# Editing a helical minibinder against a phage VRR-NUC protein

The starting design was a 78-residue, three-helix minibinder modelled against a VRR-NUC domain-containing protein from unclassified Caudoviricetes.

Target sequence: MKFNKDIPVFGDASFRGDCKKEDLEAMDFYSWLKFNYPEHADFYIHPKAEGKRTYGQVNYEKRTGGIPTSTPDGLIMHSIPFCVELKRKDHTKSKWQDGQKDKLIGLSKRGCFVGVALGADGMKEAFLKWLEIINHQ

Starting design: QTPEEVEREFQSVRREFLALHREMARAGSDPENRAAKQELALLYVHFLRNADSVEAVRRHRRRLRAFARRFRALMARR

Computed backbone of the complex, before any changes:
């Protein structure tokens, strides 16, 4: 992937090799989050973090006619929202989706914690950095 | 409508989202409450990304207030 100077990268950008698909990395992160930070996990959104849609996602779809294609892959609701896109550990196997960079930049301008995370370990790194920020409010 | 009007309306609705977030954070993590918390988080992210006019902000406010009524009705049954 080609990184953007205004979007922080979490994880090891030098890693190359066989690695999990994004959905499996999302499930790993969500399991870790539920175990360690259940209060934040309750407000976490990722379309495939549980391997299936949640009741909250289903209810949202029923009332709105669907989940928009621009839904972030990782978000935690908060006064400083955590809005970090999860990518594969080897970033050369991933691509930016259309408009994804611009949407992250826009969220940053509205006061969100933004970034791109490489694998579940990158996502944990991003989350712990965010946690440090919100605990010093 | 001016950028200042949009921002004022946006911040008003953002405060309503965050007040409900605090209310719901006090609820337990049973499946019904977790589903409601995730639905609120989805409403919030769409608000943050798409509320770029007074009409869009007001539309998100209506969605939020409808959701809040359903959540409070759920809690009243407990």
């Amino acid at each position: 992937m080609k990184f953007n100077k205004d979007i922080p990268v979490f994880g090891d950008a030098s890693f190359r090799g066989d690695c999990k698909k994004e959905d499996l990395e999302a499930m790993d992160f969500y399991s870790w989050l539920k175990f360690n930070y259940p209060e934040h996990a309750d407000f976490y959104i990722h379309p495939k973090a549980e391997g299936k849609r949640t009741y909250g996602q289903v209810n949202y779809e029923k009332r709105t006619g669907g989940i928009p294609t621009s839904t972030p892959d990782g978000l935690i609701m908060h006064s400083i929202p955590f809005c970090v896109e999860l990518k594969r550990k080897d970033h050369t196997k991933s691509k930016w989706q259309d408009g994804q960079k611009d949407k992250l930049i826009g969220l940053s301008k509205r006061g969100c914690f933004v970034g791109v995370a490489l694998g579940a370990d990158g996502m944990k790194e991003a989350f712990l950095k965010w946690l440090e920020i919100i605990n010093h409010q | 409508q001016t950028p200042e009007e949009v921002e004022r309306e946006f911040q008003s609705v953002r405060r309503e989202f965050l007040a409900l977030h605090r209310e719901m954070a006090r609820a337990g993590s049973d499946p019904e409450n977790r589903a409601a918390k995730q639905e609120l988080a989805l409403l919030y992210v769409h608000f943050l990304r798409n509320a770029d006019s007074v009409e869009a902000v007001r539309r998100h406010r209506r969605r939020l207030r409808a959701f809040a009524r359903r959540f409070r009705a759920l809690m009243a049954r407990r």

The binder's second helix supplied most of the interface, lying across target I45, Y60, L75, M77 and P81. Its first helix reached target F43, M77, S79 and R110, while the third met target R63. All structures and outcomes described here are computational predictions, untested by experiment. Each step edited the binder and was compared with the working design, the best found up to that point.

## E39I

Binder E39, in helix 2, lay against target N59 and Y60 and formed a salt bridge with R63. Isoleucine left the ranking essentially unchanged and was not kept. It met target E61 and I67 instead, while binder R70 gained a salt bridge to E61, possibly compensating for the lost one.

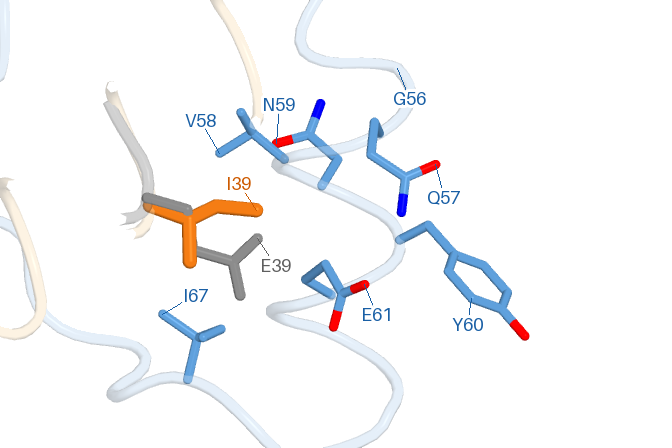
E39I near target N59, Y60, E61 and I67, with the old side chain gray, the new one orange and target residues blue. Each close-up shows one of several predicted models, with close polar atoms joined by dashes; some don't hold up in repeat predictions, and the text doesn't count them.

## L42I + Y44R

In helix 2, binder L42 touched target I45, Q57 and Y60, and binder Y44 touched M77 and P81. The double edit ranked far lower. No reliable pose emerged; either the β-branched isoleucine or a charge on a nonpolar patch could have been responsible.

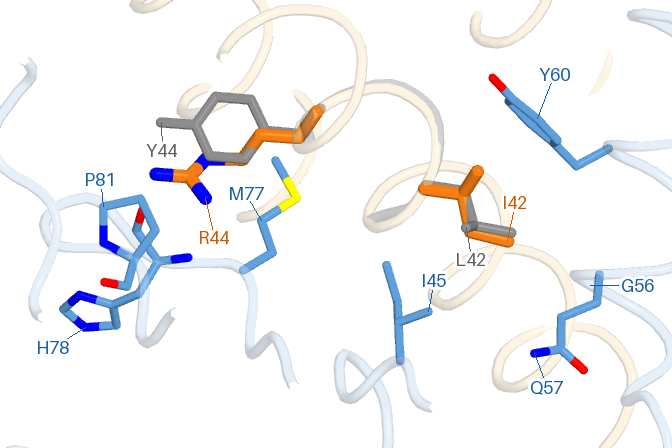
L42I + Y44R laid onto the earlier pose, near target I45, Y60, M77 and P81.

## L48F

Binder L48, late in helix 2, contacted target P81 and made a backbone hydrogen bond to R110. Phenylalanine brought a predicted gain and entered the working design. Its ring lay against target P81, R110 and C112, probably filling that site more completely, and binder Y44 gained a hydrogen bond to the target's H78 backbone.

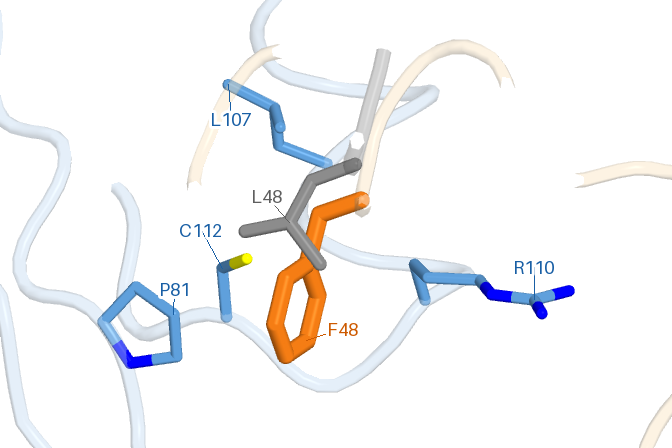
L48F among target P81, L107, R110 and C112.

## H21F

Binder H21, in helix 1, rested on target F43, M77 and H78. The phenylalanine variant was a much poorer predicted binder. The ring met target F43, I45 and M77, but the pose shifted, breaking contacts of binder F10, F17 and S29. This partly polar site may not suit a purely hydrocarbon side chain.

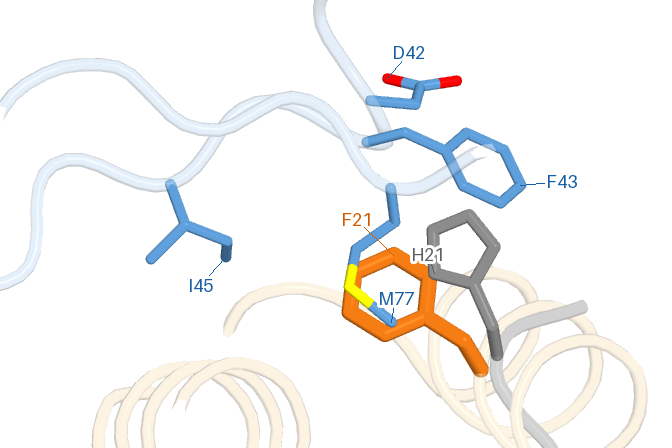
H21F near target F43, I45 and M77, with the old binder laid onto the new pose.

## V45P

Binder V45 contacted target L75 from within helix 2. Proline produced a large predicted loss. The complex could not be modelled with confidence, plausibly because proline lacks an amide hydrogen and disrupted the main binding helix.

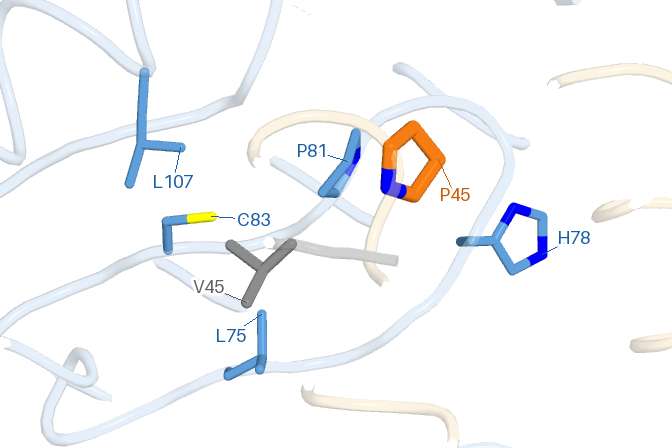
V45P laid onto the earlier pose, near target L75, P81 and L107.

## F10L

Binder F10, early in helix 1, leaned on target R110. With leucine, the design ranked far worse. Its placement became uncertain, so the cause was unclear, although an aromatic face can engage arginine in a way leucine cannot.

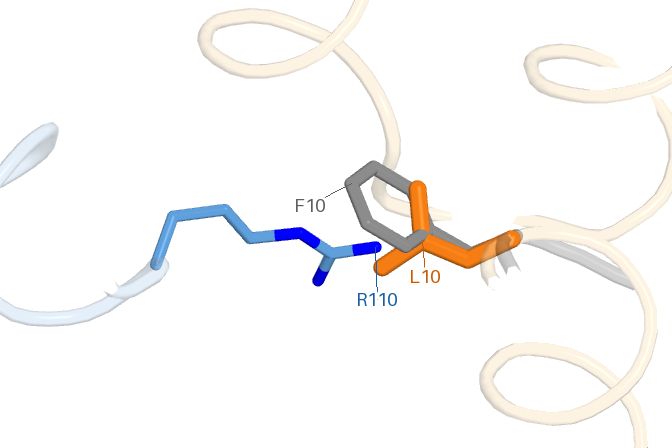
F10L laid onto the earlier pose, beside target R110.

## A41M + D52E

Binder A41, in helix 2, touched only target I45, while the binder's loop residue D52 had no consistent partner. Together the edits were predicted to stabilize the complex, and both joined L48F in the working design. M41 reached target I45, L75, I76 and M77, whereas E52 only grazed R110. Filling hydrophobic space was a plausible explanation, but neither edit was tested alone.

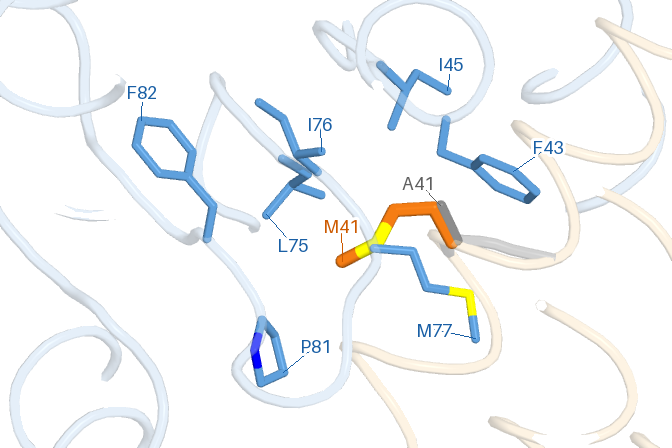
A41M among target I45, L75, I76 and M77.

## L18Y

Binder L18, in helix 1, sat against target S79. Tyrosine ranked much lower. It retained that contact, but binder Q38, E39 and V45 each lost one, suggesting that the bulkier ring disturbed the seating of helix 2.

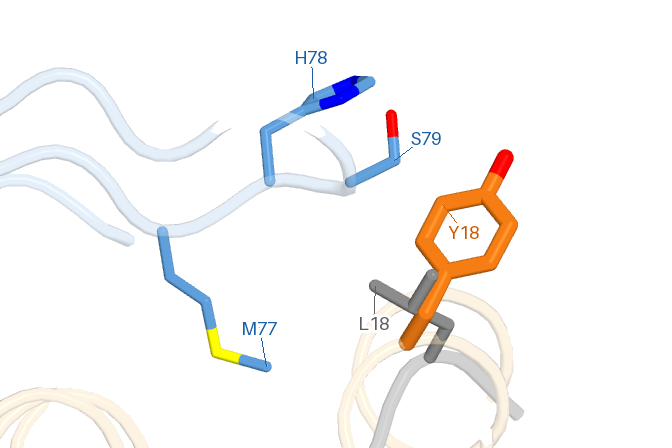
L18Y beside target M77, H78 and S79.

## Y44I

Binder Y44 covered target M77 and P81 and hydrogen-bonded to the H78 backbone. Isoleucine was predicted to destabilize the complex substantially. Of those partners only M77 remained, consistent with a need for tyrosine's reach and hydroxyl group.

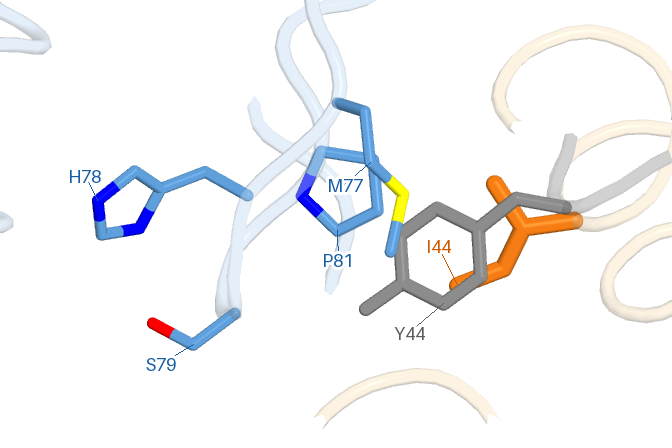
Y44I against the target segment containing M77, H78, S79 and P81.

## K37N

Binder K37, in helix 2, lay against target D42 and F43, forming a salt bridge with the former. A large predicted loss followed the edit. Asparagine kept the F43 contact and hydrogen-bonded to the D42 backbone, which apparently could not replace the charge pair.

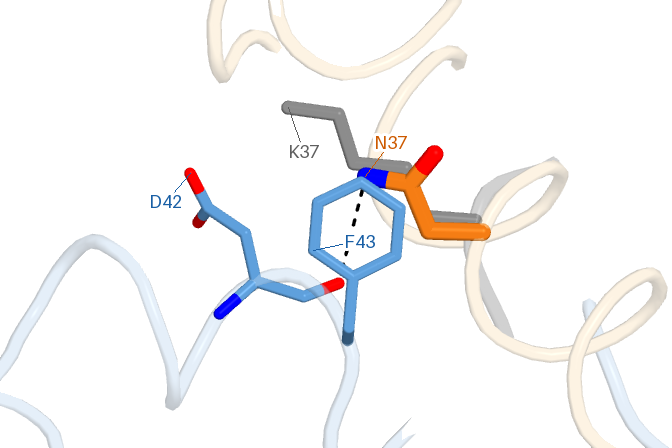
K37N beside target D42 and F43.

## Q38M + V45M

Binder Q38, in helix 2, touched target I45 and T54 and hydrogen-bonded to T54 and the target's Y44 backbone; binder V45 touched L75 and L107. The pair ranked far worse. M38 kept the packing without the hydrogen bonds, and M45 additionally reached target C83. Lost polar anchoring or crowding might each explain the result.

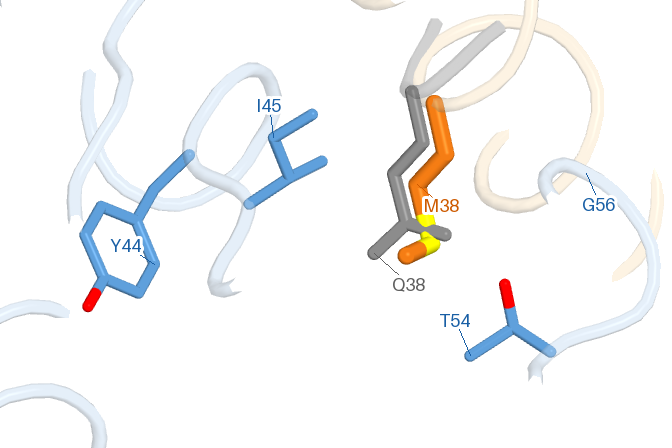
Q38M near target Y44, I45, T54 and G56.

## H21Y + F48L

Binder H21 contacted target F43, M77 and H78, while binder F48 contacted P81, R110 and C112. This variant ranked about level with the working design and was not adopted. Y21 preserved histidine's partners, and L48 met target L107 and R110. Since phenylalanine had earlier outranked leucine at 48, tyrosine may have offset the reversion; a ring bearing a polar group appeared acceptable at 21.

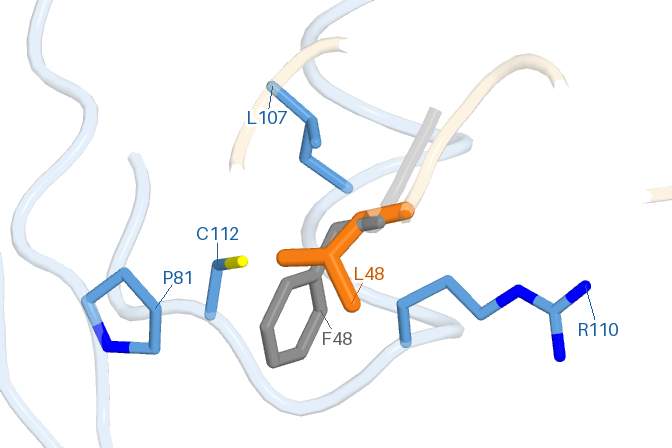
F48L among target P81, L107, R110 and C112.

## A25V

Binder A25, in helix 1, sat against target F43. Valine made a much poorer predicted binder. It still touched F43, but binder H21, E39 and H46 lost contacts as others formed, suggesting too little room for a branched side chain.

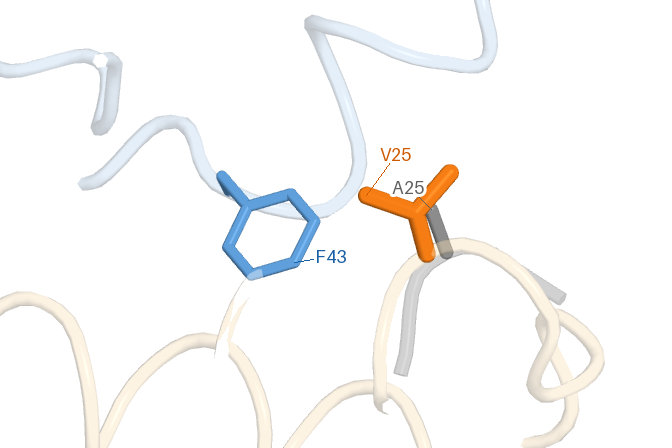
A25V beside target F43.

## R34S

Binder R34, early in helix 2, formed a salt bridge with target D42. The serine variant ranked lower. Short and uncharged, serine scarcely reached D42, so the missing charge pair was the likely cause.

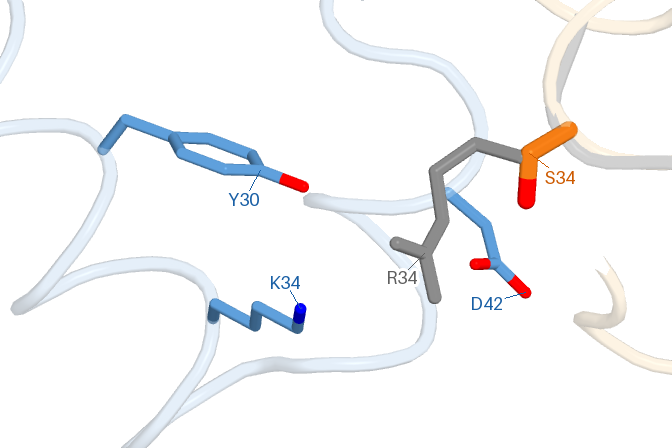
R34S near target Y30, K34 and D42.

## E39Q

Binder E39 touched target G56, N59 and Y60 and paired with R63. Glutamine incurred a large predicted loss. It held no persistent contact, and binder Q38 let go of target T54. Charge removal alone was an insufficient explanation, since isoleucine had been tolerated in the starting design; glutamine may simply have found no substitute partners.

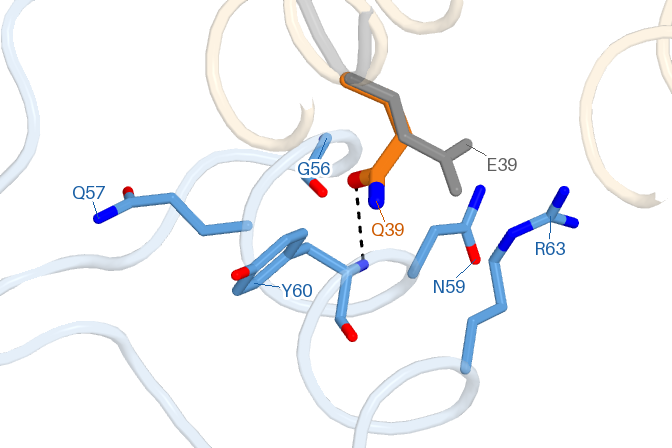
E39Q near target G56, N59, Y60 and R63.

## H21Q + K37R

Binder H21 rested on target F43, M77 and H78, and binder K37 touched F43 and paired with D42. The combination ranked far lower. In a shifted pose, Q21 lost target H78 but hydrogen-bonded to the M77 backbone, while R37, though still positive, lost the salt bridge. Either change could have been responsible.

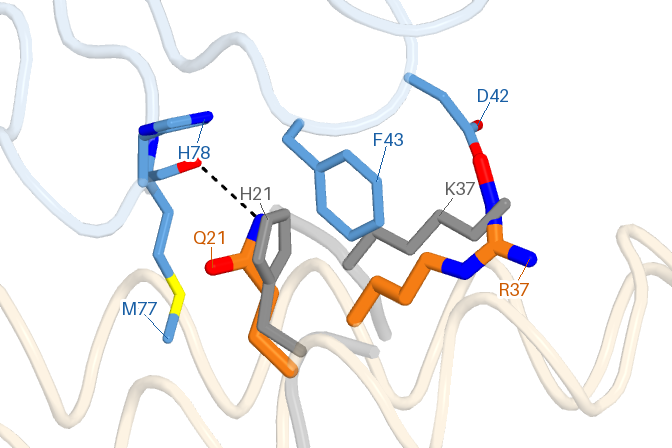
H21Q + K37R near target D42, F43, M77 and H78.

## E39Q + Y44W

Binder E39 paired with target R63, while binder Y44 engaged M77, H78 and P81. These edits were predicted to destabilize the complex markedly. Q39 only brushed target Y55, and W44 kept M77 and P81 without the H78 hydrogen bond. Because E39Q alone had caused a large loss, tryptophan's own effect remained unresolved.

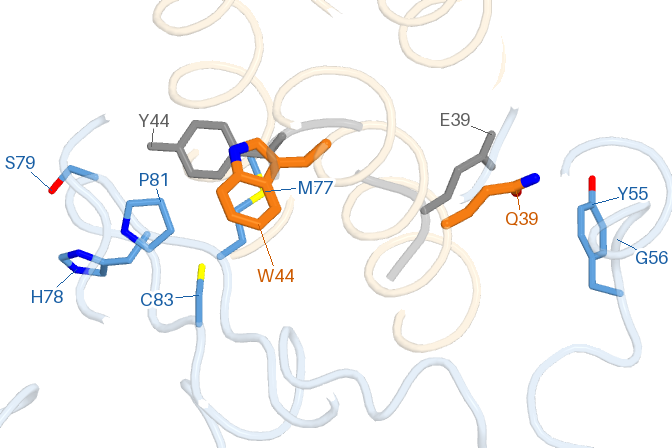
E39Q + Y44W near target Y55, G56, M77, H78 and P81.

## L42F + R70Y

Binder L42 contacted target I45, Q57, Y60 and I67; binder R70, in helix 3, lay against the like-charged R63. The variant ranked much worse. F42 exchanged target I67 for P47, and Y70 still touched R63. Any relief of repulsion may have been outweighed by poorer fit, but the two edits were not separated.

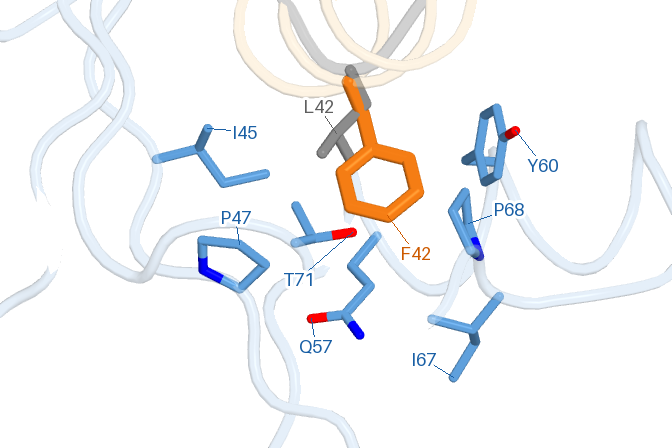
L42F among target I45, P47, Q57, Y60 and I67.

## What this target wants from a binder

The best design carried A41M + L48F + D52E, ranked far higher than the start and had a confidently predicted interface.

Final design: QTPEEVEREFQSVRREFLALHREMARAGSDPENRAAKQELMLLYVHFFRNAESVEAVRRHRRRLRAFARRFRALMARR

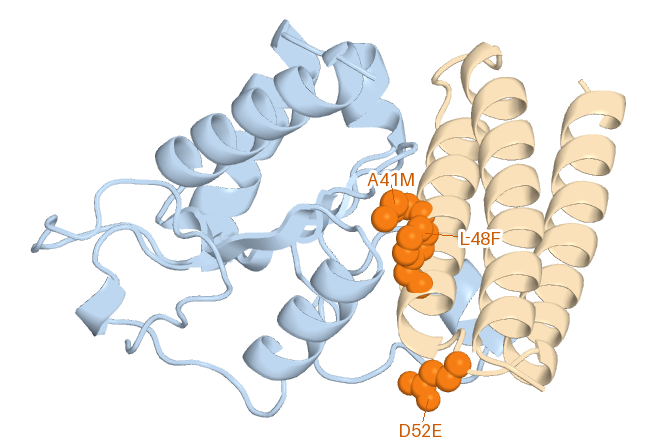
The final complex, with the target pale blue, the binder pale orange and side chains differing from the start shown as orange spheres.

The predictions favored an unbroken second helix with a well-filled hydrophobic face. Phenylalanine suited binder position 48, against target P81, R110 and C112, and tyrosine suited 44, where it combined packing with a backbone hydrogen bond. Methionine at 41, reaching target I45 and L75 to M77, was favored in combination with E52. Binder L42 and V45 completed this face, and no variant replacing them ranked higher.

Around that core, the models favored binder K37 and R34 beside target D42, a hydrogen-bonding Q38 near T54, and E39 opposite R63, although isoleucine was tolerated at 39 in the starting design. In helix 1 they preferred F10, L18, a small residue at 25 and a polar-bearing ring at 21, either histidine or possibly tyrosine. They disfavored proline within the binding helix, added bulk at 18 or 25, phenylalanine at 21, and neutral polar replacements for the charged residues at 34, 37 and 39.